User: How can a binder cover a mostly helical surface where leucine, methionine and aromatic side chains lie among lysines and glutamines? The target is a PadR family transcriptional regulator from Streptococcaceae.

Target sequence: MEQTQLLKGILEGCVLEIISQREIYGYELIQILNEKGFNIVAGTVYPLLQKLEKKTYIRSRLKASPEGPDRKYFSLTKEGRLYLKMFWQQWEGLLTNVTNVRGGKSK

Starting nanobody: QLQLVESGGGLVQAGGSLRLSCTASGSTYGSGWFRQGPGKEREFVAYIVSGNGRTYYADSVKGRFTISRDNAKNTLYLQMNSLKSEDTAVYYCAAFVWRDDMYQLVWGKGTRVTVSS

Predicted complex (target, then binder):
Amino acid sequence: MEQTQLLKGILEGCVLEIISQREIYGYELIQILNEKGFNIVAGTVYPLLQKLEKKTYIRSRLKASPEGPDRKYFSLTKEGRLYLKMFWQQWEGLLTNVTNVRGGKSK
Amino acid sequence: QLQLVESGGGLVQAGGSLRLSCTASGSTYGSGWFRQGPGKEREFVAYIVSGNGRTYYADSVKGRFTISRDNAKNTLYLQMNSLKSEDTAVYYCAAFVWRDDMYQLVWGKGTRVTVSS
């Protein structure tokens, strides 16, 4: 349970970070995550996007495409930006704790 | 469900000090302070990591504000020293909770701080 919570929370934060950098559609988001080494599929990412939108951390809009169907693009809300700020503080703290367990403090 | 209750706000002269408190009614994963000045967006002030107590501050408050936590009382503190008129705001306690299969921010109602010159 704790392991599943941690992994889901990390993915939530990474998804929000990518969306914070530019307005983006779901397939492009999946490509970026996989370029970063996540090995993730649409069946994982789209349900997460739905939850984030339901909780008002992101918003979406349809944008016209001259060469295909309209695409659903995502951007951060004000609430999403506040969430993301706290996420990075929490993640940095967790990383420090894990590193300290190895005993590499002097470097 | 989870409730965050802030207290300790008030009117203070520039250069003065105040200590804010935030009591949580249940478990949180991490907690911090935000503030919203007149006509402005809510902004980050300080954060304290659960467990090891590492702290993080906005540049505008570094060296003047200190965040701390009393785990026995389930209470978060913000010691605000060398207050400036620009620190005038409603201060909000915020915490991460795990709910509905995701992490969510929960907010307190806020406590007003007014710094007079």
């Amino acid at each position: 349970m704790e392991q599943t919570q941690l992994l889901k929370g990390i993915l939530e934060g990474c998804v929000l970070e990518i969306i914070s950098q530019r307005e983006i559609y779901g397939y492009e988001l999946i490509q970026i995550l996989n370029e970063k080494g996540f090995n993730i599929v649409a069946g994982t990412v789209y349900p997460l996007l739905q939850k984030l939108e339901k909780k008002t951390y992101i918003r979406s809009r349809l944008k016209a495409s001259p060469e295909g169907p309209d695409r659903k693009y995502f951007s951060l809300t004000k609430e999403g930006r506040l969430y993301l700020k706290m996420f990075w503080q929490q993640w940095e703290g967790l990383l420090t704790n894990v590193t300290n367990v190895r005993g590499g403090k002097s470097k | 469900q989870l409730q965050l209750v802030e207290s300790g706000g008030g009117l203070v002269q520039a250069g003065g000090s105040l200590r804010l408190s935030c009591t949580a009614s249940g478990s949180t994963y991490g907690s911090g302070w935000f503030r919203q000045g007149p006509g402005k967006e809510r902004e980050f002030v300080a954060y304290i990591v659960s467990g090891n107590g590492r702290t993080y501050y906005a540049d505008s408050v570094k060296g003047r504000f200190t965040i701390s936590r009393d785990n026995a009382k389930n209470t978060l503190y913000l010691q605000m020293n060398s207050l400036k008129s620009e620190d005038t705001a409603v201060y909000y306690c915020a915490a991460f909770v795990w709910r509905d299969d995701m992490y969510q921010l929960v907010w307190g109602k806020g406590t007003r701080v007014t710094v007079s010159s």

Reply: It has to bury nonpolar groups while leaving polar ones with partners or water. Every structure and binding outcome here is computed rather than measured. Numbering runs sequentially along each chain, not by an antibody scheme. Replacements are always in the nanobody, and the residues they touch are the target's.

User: What does Tyr47Val/Arg54Asp/Phe96Trp do?

Reply: Tyr47 touches target Met86, Gln89 and Gln90, Arg54 meets Thr96, and Phe96 lies against Tyr83, Met86 and Phe87. Predicted binding is about unchanged. Val47 loses the hydrogen bond to Gln90 and Asp54 only grazes Thr96, while Trp96 keeps the same partners.

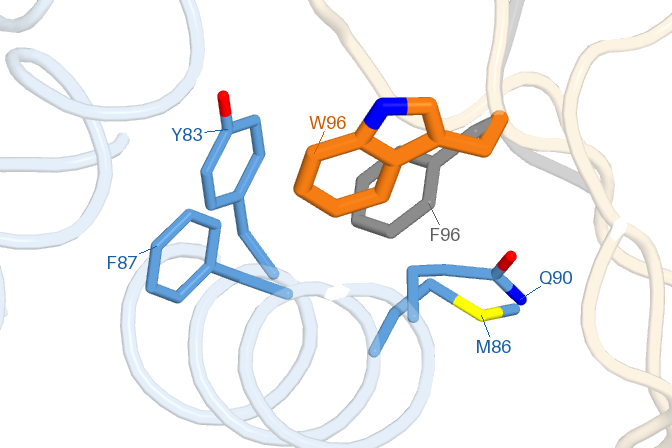
Phe96Trp beside target Tyr83, Met86 and Phe87, with the old side chain gray, the new one orange and target residues blue. In every panel, a dashed line is a polar contact in that particular model; the description keeps to bonds found in a majority of the models.

User: And Leu105Tyr?

Reply: Leu105 nestles against target Leu82, Tyr83 and Met86, and its backbone hydrogen-bonds to Tyr57. The replacement is predicted to impair binding severely. No reliable complex emerges, perhaps because the ring is too bulky here.

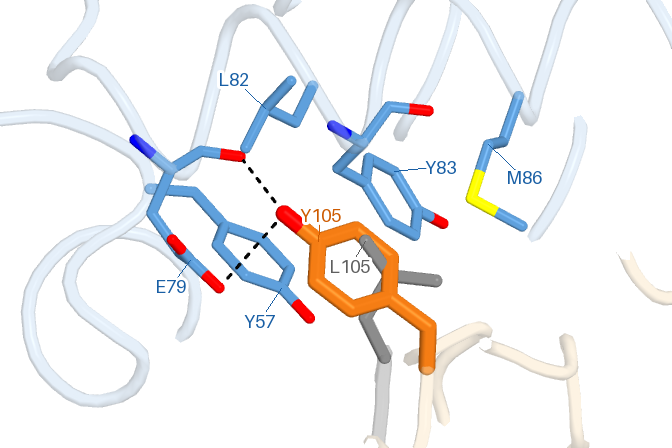
Leu105Tyr among target Tyr57, Leu82, Tyr83 and Met86.

User: What about Val49Asn/Phe96Trp/Leu105Val?

Reply: Val49 rests on target Gly93, while Phe96 and Leu105 share Tyr83 and Met86. This variant is predicted to diminish binding. Its placement is uncertain; valine may underfill the leucine's space, but that effect is not isolated.

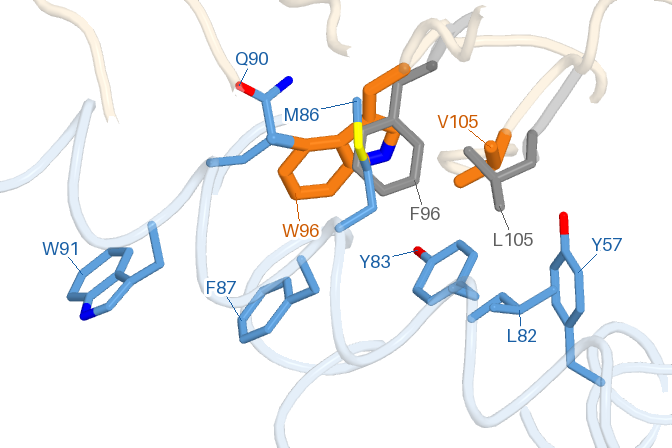
Phe96Trp/Leu105Val with target Leu82, Tyr83, Met86 and Phe87.

User: How does Met102Ile fare?

Reply: Met102 contacts target Glu12 and Lys51. Binding is predicted to hold steady, and the start remains the running best. Isoleucine keeps both contacts and adds Lys55, apparently serving about as well.

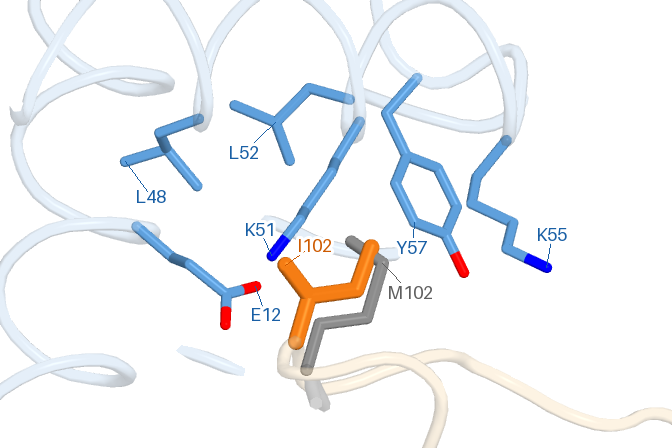
Met102Ile near target Glu12, Lys51 and Lys55.

User: And Trp98Lys?

Reply: Trp98 leans on target Gln5 and Lys8. Lysine is predicted to diminish binding sharply. The nanobody cannot be placed reliably, plausibly because a broad ring gives way to a positive charge near Lys8.

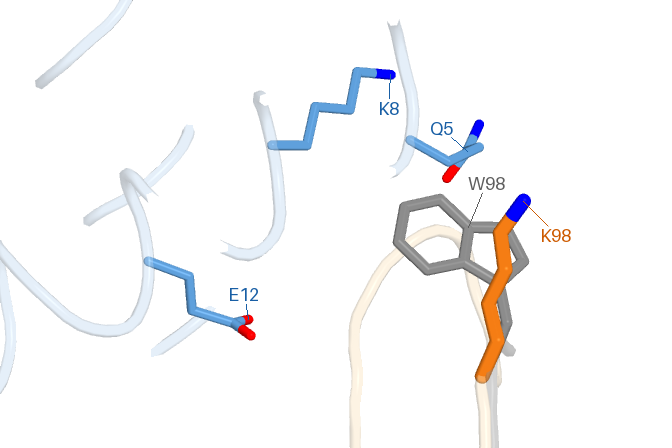
Trp98Lys near target Gln5, Lys8 and Glu12.

User: What happens with Tyr103Arg?

Reply: Tyr103 touches target Gly9 and hydrogen-bonds to Gln5 and, through its backbone, to Glu12 and Tyr83. Arginine is predicted to improve binding, giving a new running best. It hydrogen-bonds to Gln90 and the Gly9 backbone, contacts Phe87 and keeps the Tyr83 bond. Its long side chain, tipped with hydrogen-bond donors, seems suited to bridging the target's loop and helix.

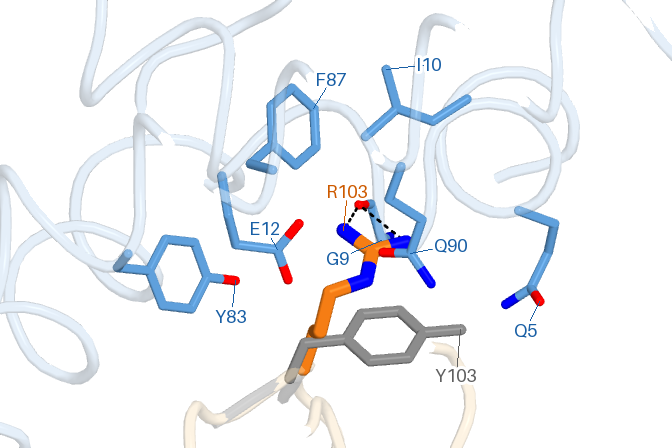
Tyr103Arg among target Gly9, Tyr83, Phe87 and Gln90.

User: On that background, what does Ala95Val do?

Reply: Ala95 only brushes target Met86. Predicted binding stays level, so alanine is retained. Valine is just as peripheral, probably burying little extra surface.

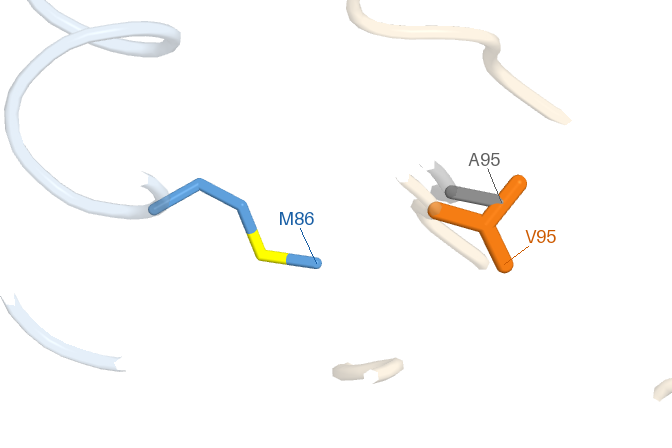
Ala95Val beside target Met86.

User: And Leu105Ile?

Reply: Leu105 still sits against target Leu82, Tyr83 and Met86. Its isomer is predicted to impair binding. Isoleucine keeps the backbone bond but trades contact with Leu82 for Tyr57, suggesting that shape matters as well as hydrophobicity.

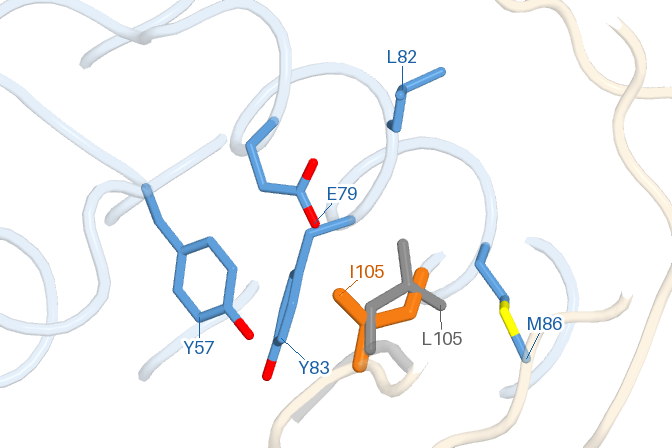
Leu105Ile among target Tyr57, Leu82, Tyr83 and Met86.

User: What about Asp100Glu?

Reply: Asp100 forms a salt bridge with target Lys55. The replacement is predicted to leave binding much the same and is not kept. Glutamate preserves the bridge, so either length of acid appears to serve.

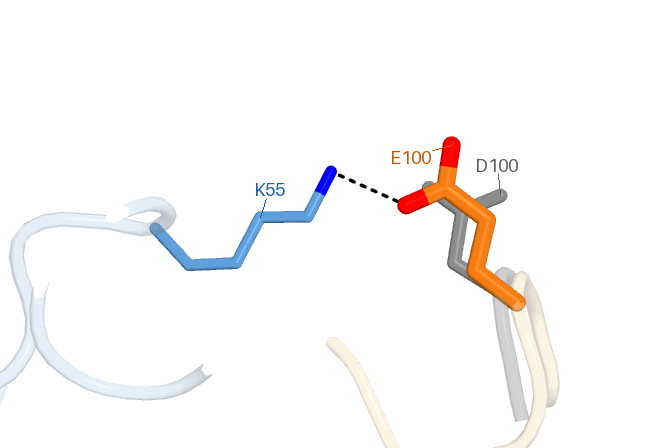
Asp100Glu beside target Lys55.

User: How does Tyr29Phe/Ala94Thr/Leu105Phe compare?

Reply: The Tyr29 backbone bonds to target Gln90, Ala94 grazes Met86, and Leu105 meets Leu82, Tyr83 and Met86. Together the replacements are predicted to diminish binding greatly. Phe29 has no lasting contact, Thr94 stays marginal and Phe105 loses the backbone bond to Tyr57. A ring at 105 may displace the backbone, though the blame could be shared.

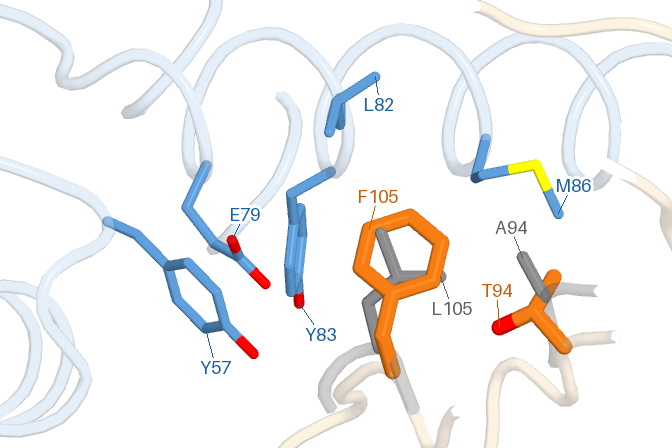
Ala94Thr/Leu105Phe with target Tyr57, Leu82, Tyr83 and Met86.

User: And Phe96Leu/Asp100Gly/Arg103Tyr?

Reply: Phe96 covers target Tyr83, Met86, Phe87 and Gln90, Asp100 pairs with Lys55, and Arg103 links Gly9 to Gln90. This combination is predicted to impair binding heavily. Without a dependable pose, the losses of a ring and two charges cannot be weighed separately.

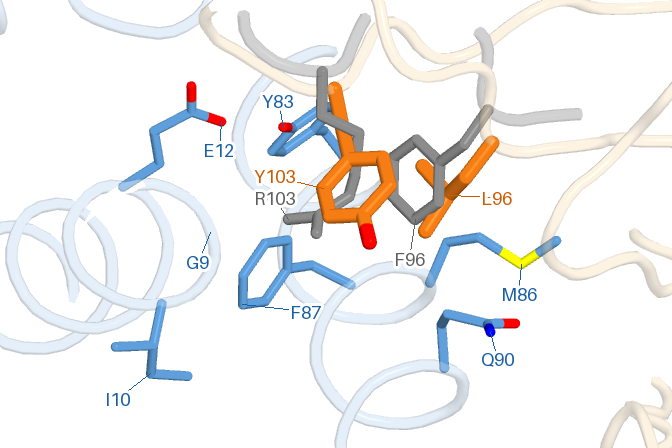
Phe96Leu/Arg103Tyr with target Gly9, Tyr83, Phe87 and Gln90.

User: What does Trp98Gln do?

Reply: Trp98 now lies on target Lys8 and Gly9. Glutamine is predicted to diminish binding steeply. It finds no stable partner, and nanobody Arg103 loses its bond to Gly9, so the indole may help seat its neighbors.

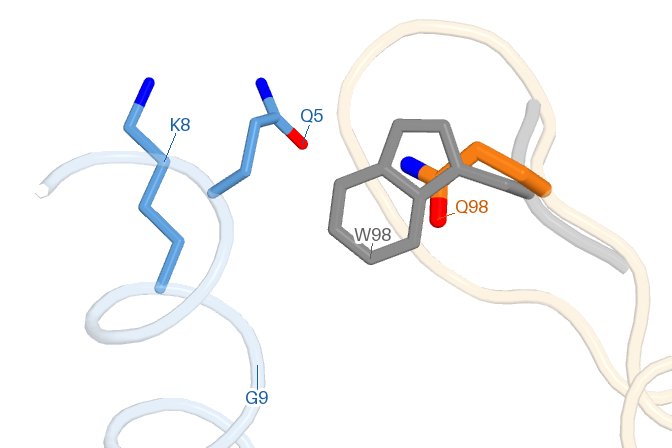
Trp98Gln near target Gln5, Lys8 and Gly9.

User: And Gln104Glu?

Reply: Gln104 rests against target Lys55. This replacement is predicted to boost binding and joins Arg103 in the running best. Glutamate makes a salt bridge to Lys55, likely adding attraction with little change in shape. Nanobody Met102 also gains contact with Leu52 and Tyr83, while Asp101 loses its bridge to Lys51.

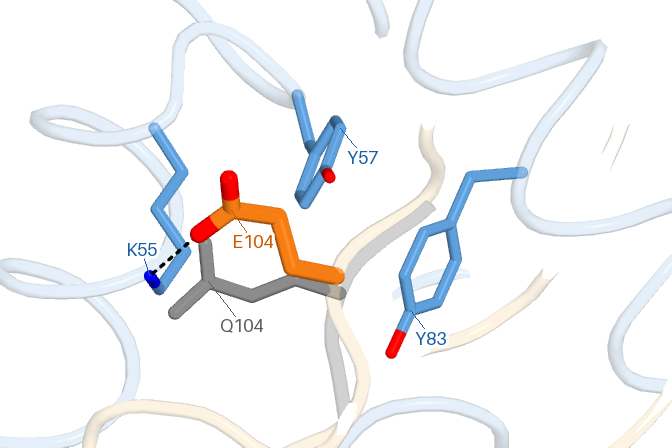
Gln104Glu beside target Lys55, Tyr57 and Tyr83.

User: What about Phe96Leu/Arg103Tyr/Glu104Gln?

Reply: Phe96 covers the patch around target Phe87, Arg103 engages Gly9, Glu12 and Gln90, and Glu104 pairs with Lys55. The variant is predicted to impair binding severely. Leu96 misses Phe87, and the side-chain hydrogen bonds and salt bridges at 103 and 104 vanish. Undoing two earlier gains probably explains much of this.

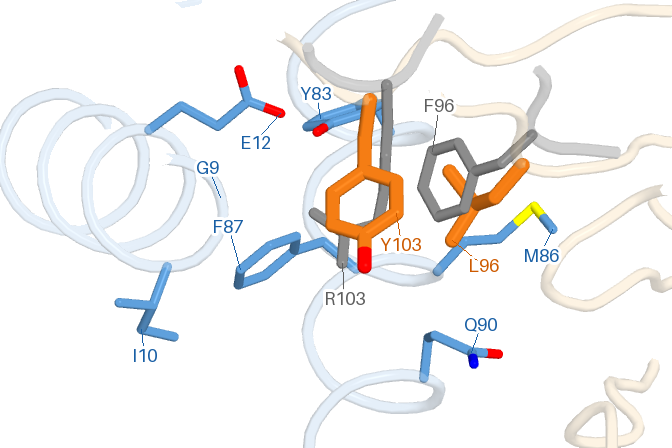
Phe96Leu/Arg103Tyr with target Gly9, Glu12, Phe87 and Gln90.

User: And Phe96Arg/Asp101Ser/Leu105Asp?

Reply: Phe96 and Leu105 shield target Tyr83 and Met86, and Asp101 pairs with Lys8. These replacements are predicted to diminish binding drastically. No trustworthy arrangement results, likely because burying charges against a nonpolar patch is costly.

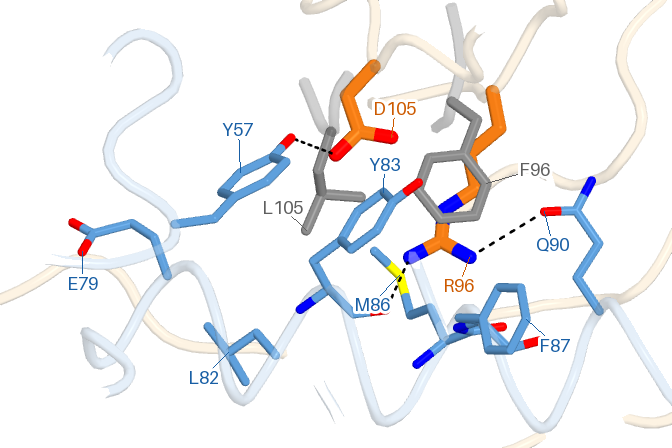
Phe96Arg/Leu105Asp with target Leu82, Tyr83, Met86 and Phe87.

User: How does Trp98Gln fare with nanobody Glu104 present?

Reply: Here Trp98 contacts target Gly9. The replacement is again predicted to impair binding strongly. Gln98 holds no steady contact and nanobody Asp101 shifts from Lys8 to Lys51, consistent with tryptophan positioning this loop.

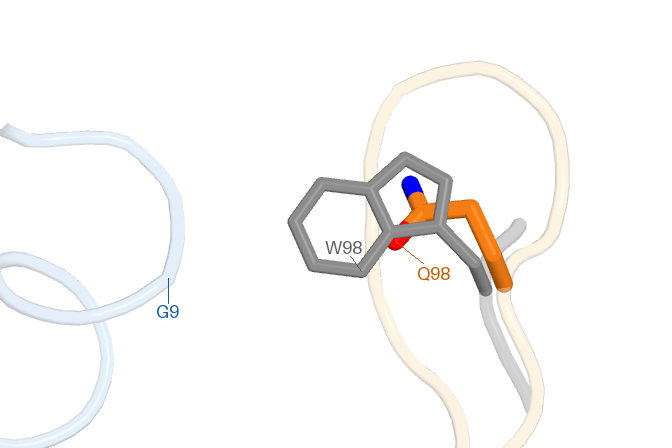
Trp98Gln beside target Gly9.

User: What happens with Val49Ile/Arg103Tyr/Glu104Gln?

Reply: Val49 skims target Gly93 and Asn97, Arg103 bonds to Gly9, Glu12 and Gln90, and Glu104 to Lys55. This set is predicted to diminish binding greatly. Ile49 settles on Gly93, which presumably cannot offset the polar links lost at 103 and 104.

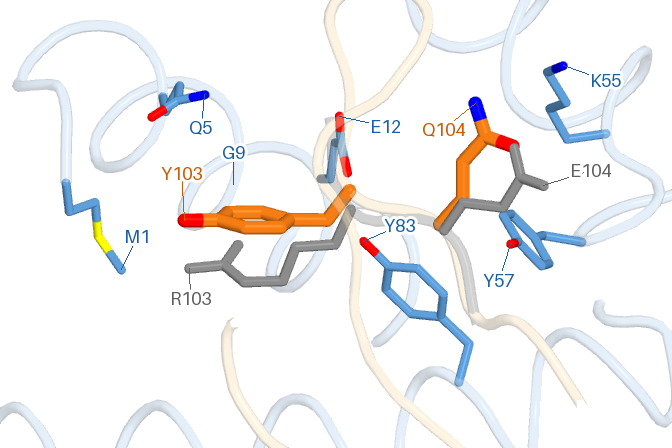
Arg103Tyr/Glu104Gln with target Gly9, Glu12, Lys55 and Tyr83.

User: And Asp101Asn?

Reply: Asp101 has a salt bridge to target Lys8. Predicted binding scarcely moves, so the running best stands. Asparagine only brushes Lys8, Glu12 and Lys51, suggesting that this bridge is dispensable.

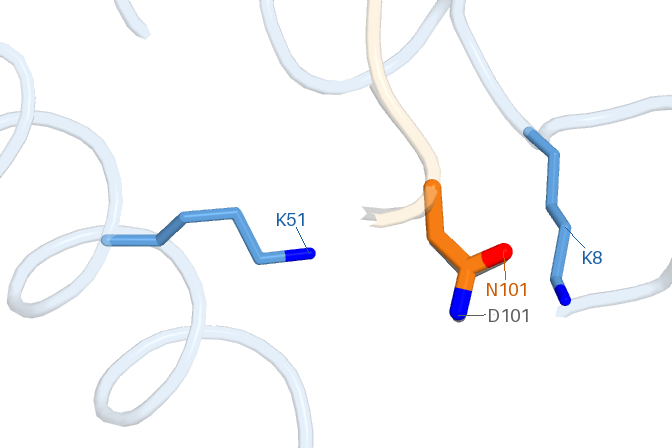
Asp101Asn near target Lys8 and Lys51.

User: What does Gly30Val/Gly32Asp/Val49Asn do?

Reply: Both glycines hardly reach target Met86, Gly30 also grazes Gln90, and Val49 skims Gly93 and Asn97. The variant is predicted to improve binding and becomes the running best. Asp32 lies against Met86, Val30 has no persistent partner and Asn49 remains marginal. Nanobody Tyr47 gains a hydrogen bond to the Gln89 backbone as Tyr29 loses its bond to Gln90. Filling space near Met86 may help, but the contacts do not single out a cause.

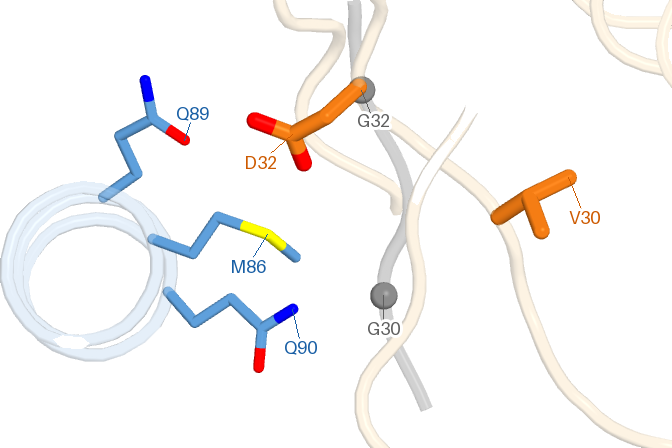
Gly30Val/Gly32Asp near target Met86, Gln89 and Gln90.

User: Which design comes out best overall?

Reply: The one carrying Gly30Val/Gly32Asp/Val49Asn/Tyr103Arg/Gln104Glu. This set is predicted to boost binding greatly over the start, with a confidently modelled interface.

Its sequence: QLQLVESGGGLVQAGGSLRLSCTASGSTYVSDWFRQGPGKEREFVAYINSGNGRTYYADSVKGRFTISRDNAKNTLYLQMNSLKSEDTAVYYCAAFVWRDDMRELVWGKGTRVTVSS

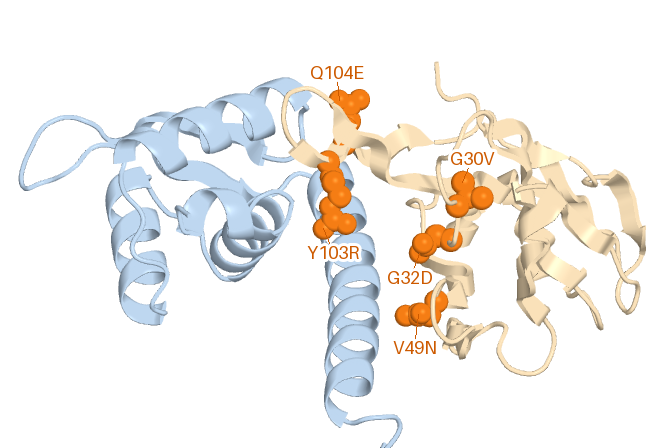
The final complex, with the target pale blue, the nanobody pale orange and side chains that differ from the start as orange spheres.

User: So what does this target want from a binder?

Reply: The predictions favor closely fitting nonpolar cover for target Leu82, Tyr83, Met86 and Phe87, supplied by leucine at nanobody position 105 and an aromatic ring at 96, though 96 is only varied in combinations. They also favor tryptophan at 98 against target Lys8 and Gly9, arginine at 103 spanning Gly9 and Gln90, and glutamate at 104 facing Lys55, alongside either acid at 100. Val30, Asp32 and Asn49 are supported only as a group, while positions 95, 101 and 102 tolerate the conservative replacements tried. The predictions argue against reshaping Leu105, exchanging Trp98 for a flexible polar side chain, returning to Tyr103 and Gln104 and, less certainly, placing charges at 96 and 105.